# Reading a helical binder against a nucleic acid-binding protein

The target is a nucleic acid-binding protein from unclassified Streptomyces, possibly one domain of it.

Target sequence: MATTYDFPSDLLAGQEELHQVRAELSALLKRLPWSVEPLDGFSDENGWRKIERPASPGWSEDEQAEVEKLRRRERELAVFVSTHRYWAEITGPDRVRARSDLKRTREPADGDGDGPERDA

Starting binder: NISDRIFEELISALEEIEKLFEKLKEQDGEILKDNLDDLFELLDSEWDWYEKVVEPSKLFSPEQSKEFLKKFNKLRNKIKKVKLQ

Predicted complex (target, then binder):
């Protein structure tokens, strides 16, 4: 069955930005120190686990603001996409497929064949 | 302080997700069911934030952690009940 859906341009742009914001947030968090506030490093060899952490300089105010901005934008875009009026124009199984196809549009990092988490 | 600010932001995020859930529920039970994956994705994003940033940073007091976990699980269970219907 041909499954090309004619998504409104604002819906496509919203989904694309959502992918981009999620990727930016993930990349930023990987670059940031393990703690938001400055903390001394430590090494604990007396427990049943050996835990070592380097000293963390924490996050700057600009880094904190950027993370907060990205998290807020992610939620805004997800709500916009989820509540778009386009979804009222399709019914039943087509709507489920269309939502899935939209999410696969321009997905940069994750494969879409991974099973969804059932109990998030 | 930063702990309270991050806590309030996280609770506000859960409230936004709950508002979306209630809005979809008011529209149509079929529309709500179509959006269950989206709702769980939003919850997963907040859980991922908590697990990877908040918890390792030791940002929350025991009381803040308990309140977040209670609200998170209550909301998740509320949404999960729709999936099981």

The structures and the binding outcomes here are all computed: reasonable guesses from a structure prediction model, not laboratory measurements.

## Along the first helix and across to the second

The starting binder serves as the first template, the best design so far. The first design makes two edits, E9R on helix 1 and S57A near the end of helix 2. In the template, E9 only grazes the target's R75, while S57 rests on S35 and hydrogen-bonds to the backbone of V36. If E9R and S57A were made, would you call the result a stronger or weaker binder?

Weaker, by prediction, so the template stays. R9 now lies against the target's E68, and A57 touches W34 and S35 without the hydrogen bond. One possible reason is that R9 adds positive charge close to R75.

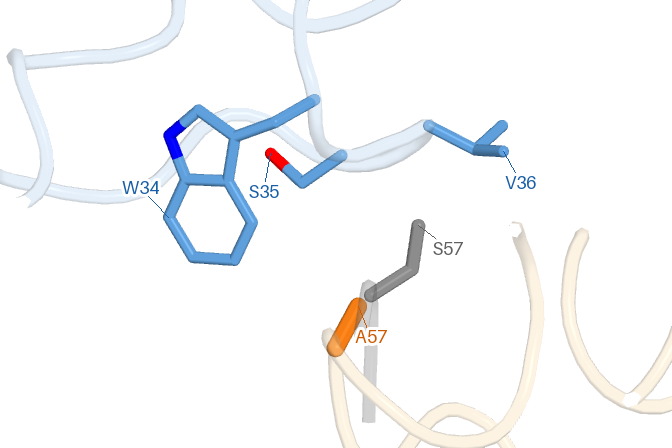
S57A near target residues W34, S35 and V36, with the old side chain in gray, the new one in orange and the target in blue. In every panel, a dashed line is a polar contact in that particular model; the discussion ignores those that don't recur across predictions.

The next design combines R5Y, L10Y and E16T on helix 1 with E41G on helix 2. R5 hydrogen-bonds to the target's Q64 and pairs with E68, L10 makes slight contact with R71, E16 pairs with R75, and E41 pairs with R22 and K103. True or false: with these four edits, the binder is predicted to bind the target less well than the template.

True, and by a wide margin; the template is kept. Y5 and Y10 do find E68 and R71, but G41 touches nothing lasting and the whole pose shifts. T16 still contacts R75 but has no charge to pair with it, which may be part of the loss.

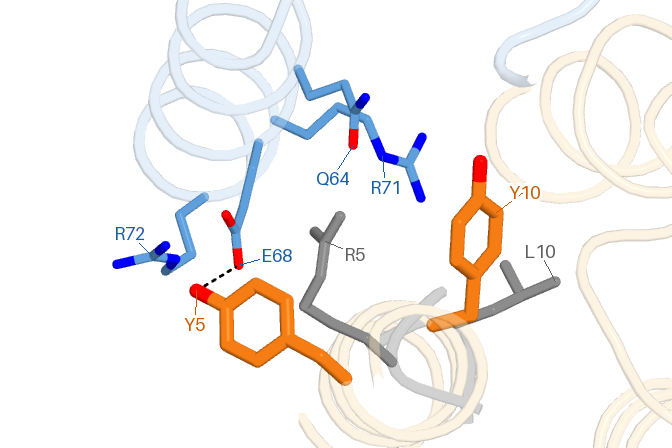
R5Y and L10Y near target residues Q64, E68, R71 and R72.

Now take L24I on helix 1 with D44L on helix 2. L24 sits lightly beside the target's T83, and D44 is close to E117, a residue of the same charge. Assess whether the L24I, D44L variant is likely to gain or lose affinity for the target.

It is likely to lose affinity, with a large predicted drop, and the template does not change. Neither new side chain holds a steady contact, and E41 loses its pairing with K103. Removing a like-charge neighbor might have been expected to help, so the contacts don't fully explain this result.

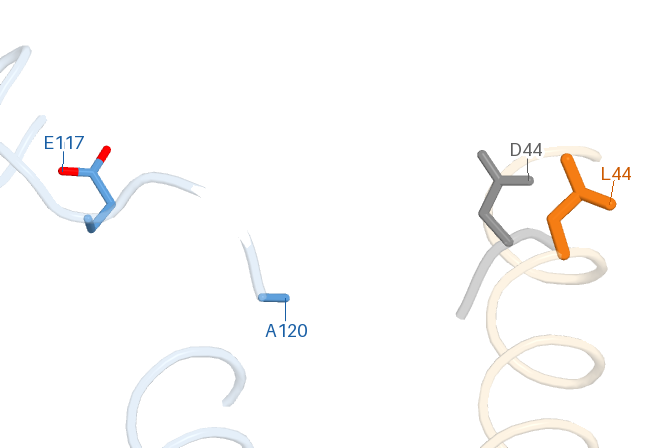
D44L near target residues E117 and A120.

The following design carries E9Q, E16D, D34E and V53I. E9 brushes the target's R75, E16 pairs with R75, D34 contacts and pairs with R95, and V53 nestles against L29 and W59. If these four edits were made, would you call the result a stronger or weaker binder?

Stronger, the model predicts, and this design becomes the new template. Q9 rests on E68, D16 keeps the pairing with R75, E34 reaches V96 and R99, and I53 has only light contacts. Neutral glutamine may suit a spot shared by acidic E68 and basic R75, though the four edits can't be separated.

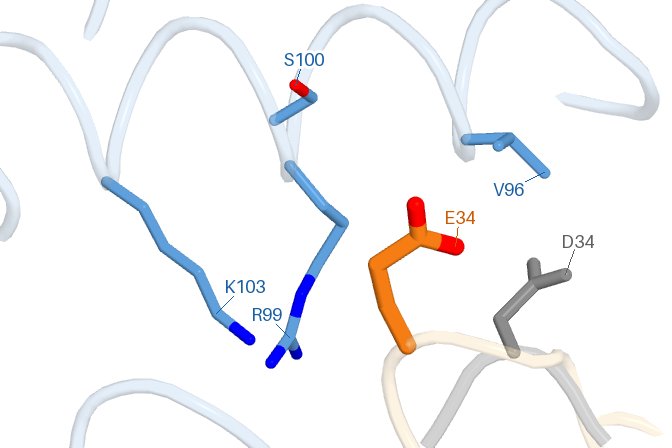
D34E near target residues V96, R99, S100 and K103, with the old binder laid onto the new pose.

## The loop end, around V36 and E37

This design pairs E41L on helix 2 with L59R in the loop after it. In the new template, E41 pairs with the target's R22 and L59 lies against E37. True or false: with E41L and L59R, the binder is expected to bind less well than the template.

True; the predicted loss is large, and the edits are dropped. L41 still touches R22, and R59 gains both a salt bridge to E37 and contact with V36. On paper the loop contacts improve, so they don't explain the drop.

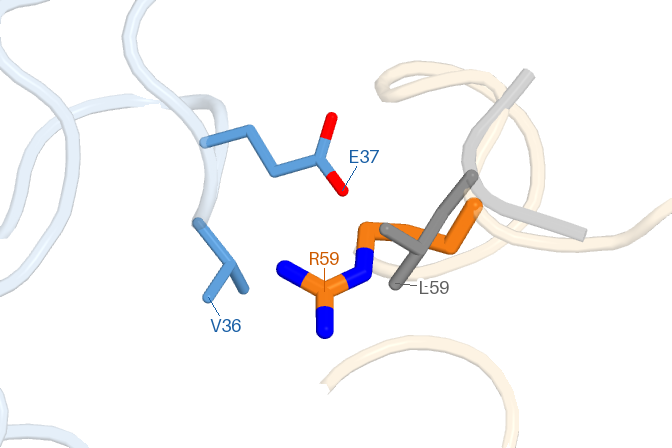
L59R near target residues V36 and E37.

Next come I2A, at the start of helix 1, and E46D, on helix 2. I2 covers the target's V36 and E37, and E46 pairs with both R71 and R75. Assess whether the I2A, E46D variant is likely to gain or lose affinity.

Likely neither; the predicted affinity holds, and the template stays as it is. A2 reaches only E37, and D46 pairs only with R71. Meanwhile R5 regains a salt bridge with E68, which may make up for the smaller contacts.

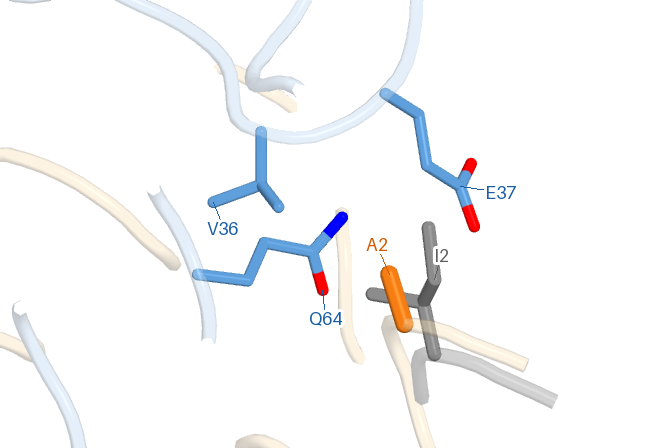
I2A near target residues V36, E37 and Q64.

## The middle, around R71 and R75

Four edits come together here: A13I, D16E and Q27D on helix 1, and E41V on helix 2. A13 sits against the target's R75, D16 pairs with that same arginine, Q27 grazes T83, and E41 pairs with R22. If all four were made, would you call the result a stronger or weaker binder?

Weaker, and far so in the prediction, which leaves the template in place. The model doesn't settle on a reliable bound pose, so there are no new contacts to interpret and no sound way to say which edit matters.

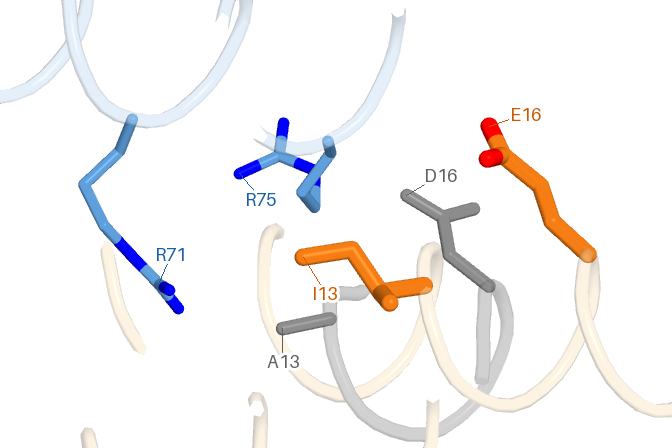
A13I and D16E near target residues R71 and R75.

The next four edits are I2N, N35V, E41K and E46R. I2 covers the target's V36 and E37, N35 hydrogen-bonds to R99, E41 pairs with R22, and E46 pairs with R71 and R75. True or false: this binder is predicted to bind the target less well than the template.

True, it is predicted to bind far less well, and the template remains. N2 loses its place on the target, and the pose shifts: V35 meets W34, K41 meets I51, and R46 pairs with the target's D44. An arginine at position 46 would face R71 and R75 with like charge, which may help push the binder out of place.

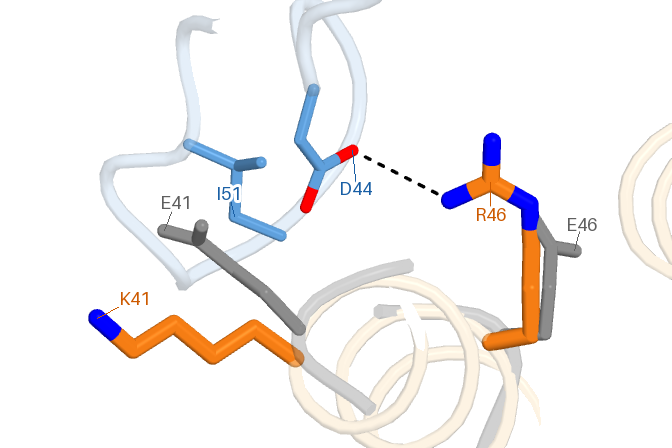
E46R and E41K near target residues D44 and I51, with the old binder laid onto the new pose.

## The far end, around R95 and R99

This design has I6M, K23Q and Q27Y on helix 1 and D28E in the loop that follows. I6 makes no lasting contact, K23 lies on the target's T83, Q27 grazes T83, and D28 sits lightly by R95. Assess whether this variant is likely to gain or lose affinity.

It is likely to lose affinity, so none of the edits carries forward. M6 reaches V36 and Y27 reaches A88 and R95, while Q23 holds T83 more loosely and E28 touches nothing steady. Several contacts are gained overall, and they don't account for the weaker prediction.

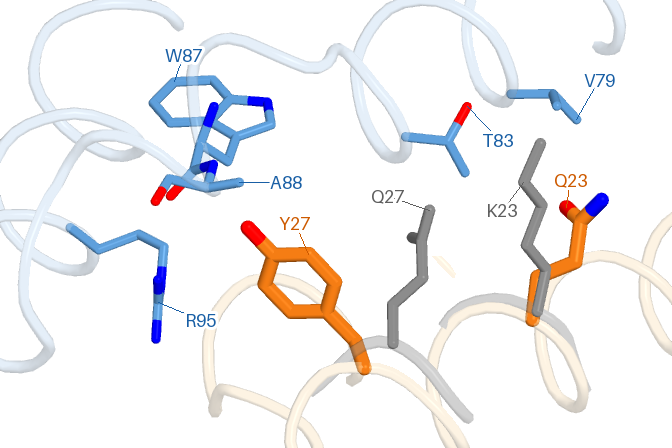
Q27Y and K23Q near target residues V79, T83, W87, A88 and R95.

R5Y returns, this time with E34K on helix 2. In the current template R5 only skims the target's Q64, and E34 lies on V96 and R99. If R5Y and E34K were made, would you call the result a stronger or weaker binder?

Weaker, according to the model; the template holds. Y5 hydrogen-bonds to E68, and K34 keeps V96 and R99 while adding S100. Still, a lysine brings positive charge toward a patch that already holds R95 and R99, and that repulsion may outweigh the extra contact.

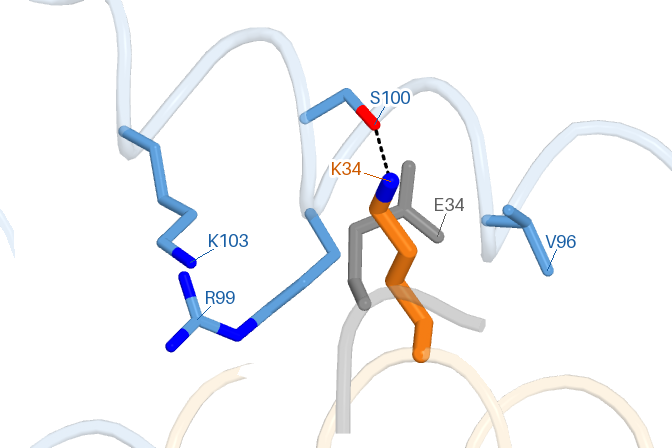
E34K near target residues V96, R99, S100 and K103.

Position 34 changes again in a design with I6L and E34V. I6 has no lasting contact, and E34 rests on the target's V96 and R99. True or false: with these edits, the binder is predicted to bind less well than the template.

False; it is predicted to bind just as well, though not better, so the template is unchanged. L6 now touches V36, and V34 lies on R95 and V96. Valine can keep greasy contact with V96, which may offset the missing charge.

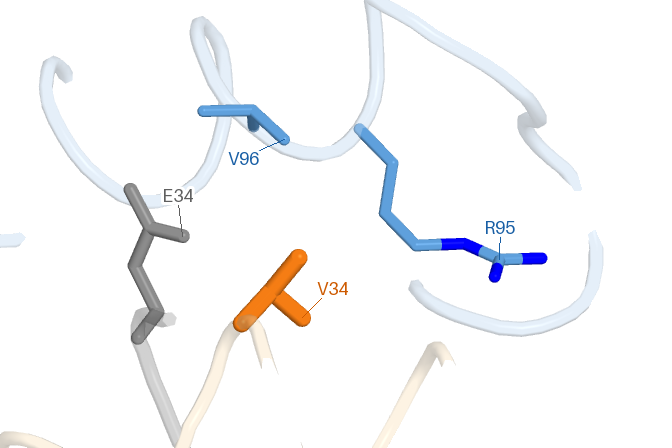
E34V near target residues R95 and V96, with the old binder laid onto the new pose.

The next design joins I6Q, N35Y, E46D and S57Q. I6 is idle, N35 hydrogen-bonds to the target's R99, E46 pairs with R71 and R75, and S57 rests on W34. Assess whether this variant is likely to gain or lose affinity.

It is likely to lose affinity, and the template stands. Y35 keeps R99 and adds S82 and T83, Q57 adds S35 and hydrogen bonds to the backbone of V36 and E37, and D46 keeps only R71. The binder touches more of the target and is still predicted to be weaker, which the contacts leave unexplained.

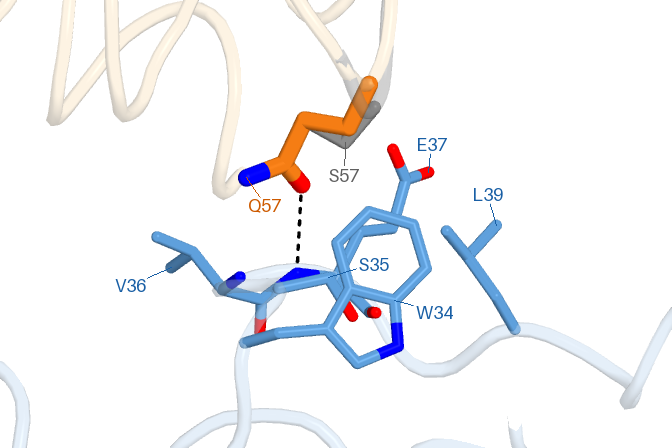
S57Q near target residues W34, S35, V36, E37 and L39.

## Back through the middle and out to R22

Here A13M on helix 1 is paired with D28E in the loop. A13 sits against the target's R75, and D28 lightly touches R95. If both edits were made, would you call the result a stronger or weaker binder?

Weaker, with a large predicted loss, so the template keeps A13 and D28. M13 reaches both R75 and V79, but the pose shifts, L20 leaves V79, and E28 makes no steady contact. Methionine is much bulkier than alanine and may not fit without moving the helix.

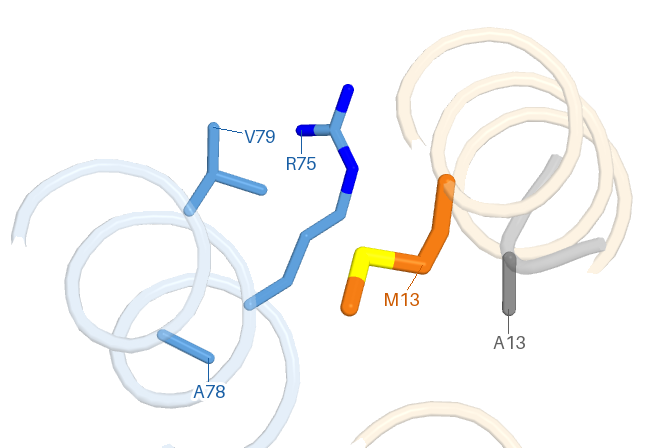
A13M near target residues R75, A78 and V79.

The next design makes I2V and E41Y. I2 covers the target's V36 and E37, and E41 pairs with R22. True or false: with these edits, the binder is expected to bind less well than the template.

False; it is expected to bind better, and it becomes the new template. V2 holds the same two residues, and Y41 trades the salt bridge for contact with R22. An aromatic ring can sit well against an arginine, which may help here, although I2V shares any credit.

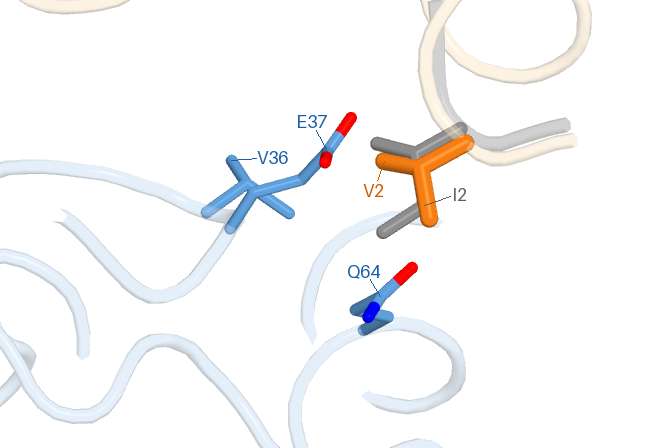
I2V near target residues V36, E37 and Q64.

Four edits follow: L10M and L20N on helix 1, Y41F and L42I on helix 2. L10 grazes the target's R71, L20 lies on V79, Y41 on R22, and L42 on A78. Assess whether this variant is likely to gain or lose affinity.

It is likely to lose a great deal of affinity, and the template is kept. All four positions still meet their old partners, and I42 adds R75, but E34 loses its salt bridges with R95 and R99. Polar asparagine is also a poor match for greasy V79, a likely contributor.

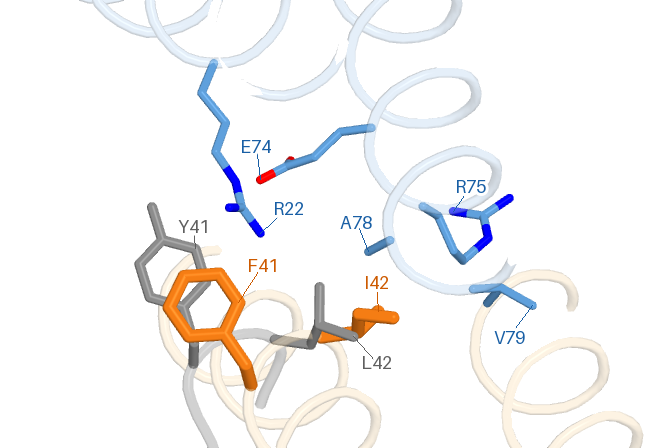
L42I and Y41F near target residues R22, E74, R75, A78 and V79.

Two acids become neutral in the next design, D16N and E34N. D16 pairs with the target's R75, and E34 pairs with R95 and R99 while resting on R95 and V96. If both edits were made, would you call the result a stronger or weaker binder?

Weaker, and by a large predicted margin; the acids stay in the template. N16 loses R75 altogether, and N34 keeps its contacts but not its salt bridges. Asparagine has no charge to offer these arginines, which probably matters.

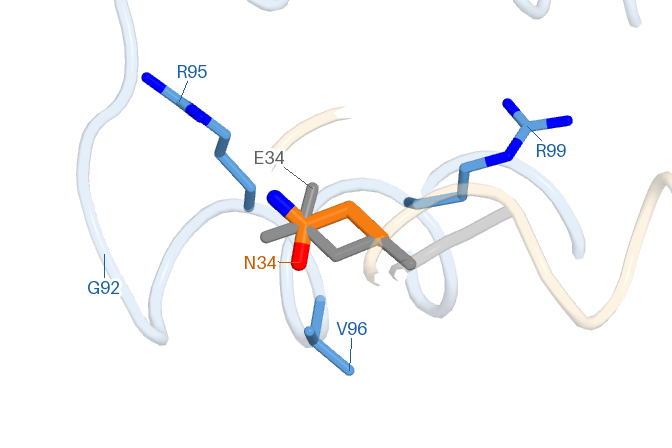
E34N near target residues G92, R95, V96 and R99.

The next pair is S3V on helix 1 and Y41D on helix 2. S3 lightly touches the target's E37, and Y41 lies on R22. True or false: the edited binder is predicted to bind the target less well than the template.

True, so Y41 and S3 remain. V3 does no more than S3 did, and D41 has no lasting contact. Losing the tyrosine's hold on R22 is a plausible cause, even though E46 regains a salt bridge with R75.

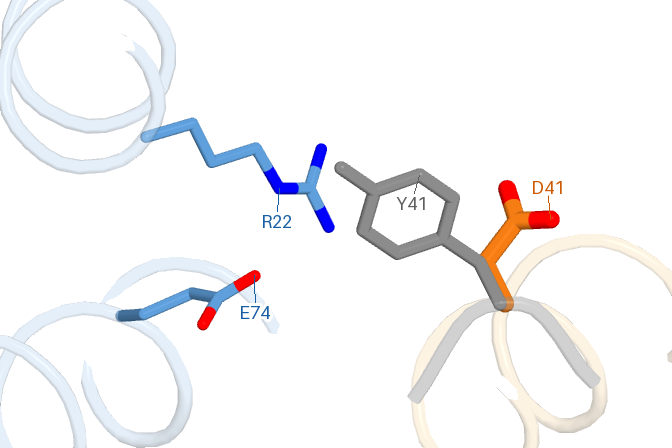
Y41D near target residues R22 and E74.

One more design brings E30A, at the start of helix 2, and L59K, in the loop. E30 pairs with the target's R95, and L59 rests on E37. Assess whether this variant is likely to gain or lose affinity.

It is likely to lose affinity, and heavily, so the template survives. K59 gains a salt bridge with E37, but A30 barely reaches R95 and can't pair with it. That lost charge pairing may cost more than the new one returns.

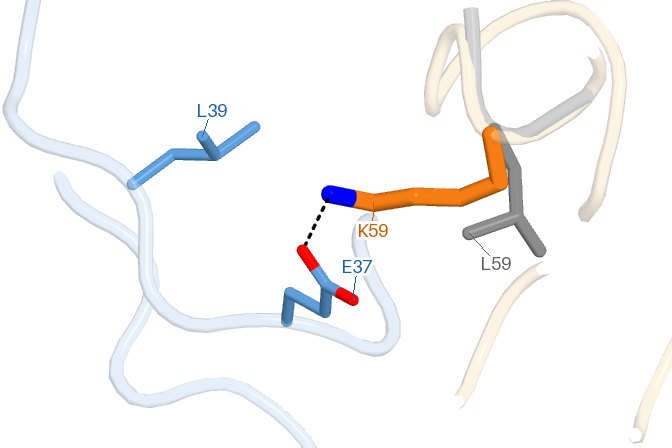
L59K near target residues E37 and L39.

## The whole interface

The best design overall is the one that gained I2V and E41Y on top of E9Q, E16D, D34E and V53I. It is predicted to be a far stronger binder than the starting design.

Final binder: NVSDRIFEQLISALEDIEKLFEKLKEQDGEILKENLDDLFYLLDSEWDWYEKIVEPSKLFSPEQSKEFLKKFNKLRNKIKKVKLQ

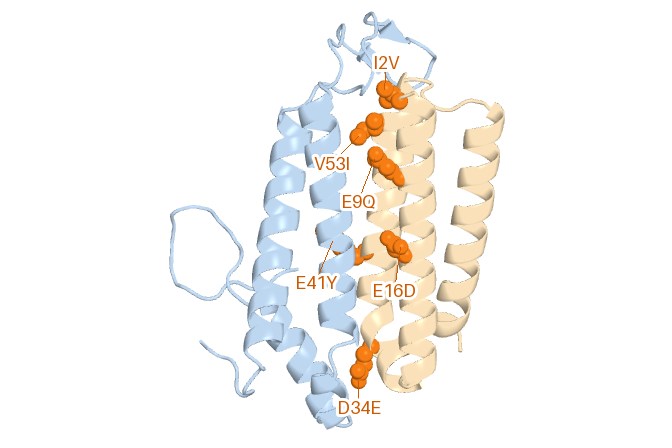
The whole final complex, with the target in pale blue, the binder in pale orange and the side chains that differ from the start as orange spheres.

## What this target wants from a binder

No edit was ever tried alone, so these lessons are leanings in the predictions, not proofs.

The target's side of the interface is rich in arginine, and the predictions favor acids facing it: D16 toward R75, E30 toward R95, E34 toward R95 and R99, and E46 toward R71. Every design that removes the charge at 16 or 30, or reverses it at 34 or 46, is predicted to be weaker. Position 34 has some slack, since valine holds level there, and so does 46, where aspartate appears once in a design that holds level and once in a weaker one.

At position 41, facing R22, tyrosine is the only replacement found in an improved design. Glycine, leucine, valine, lysine, phenylalanine and aspartate all appear in weaker ones. At position 2, a small greasy side chain suits V36 and E37: valine and alanine are tolerated or better, while asparagine appears in a design that loses its footing. Beside E68, neutral Q9 is favored over arginine.

Keep A13 small against R75, and keep L20 and L42 greasy against V79 and A78. Leave N35, S57 and L59 alone unless there is good reason, because every design that changes them is predicted to be weaker. At L59, both arginine and lysine gain a salt bridge with E37 and still come in weaker designs.

That is the broadest caution here: added contacts alone don't predict a better binder. What the predictions favor is well-placed acids, a tyrosine at R22, compact greasy contacts and an undisturbed pose.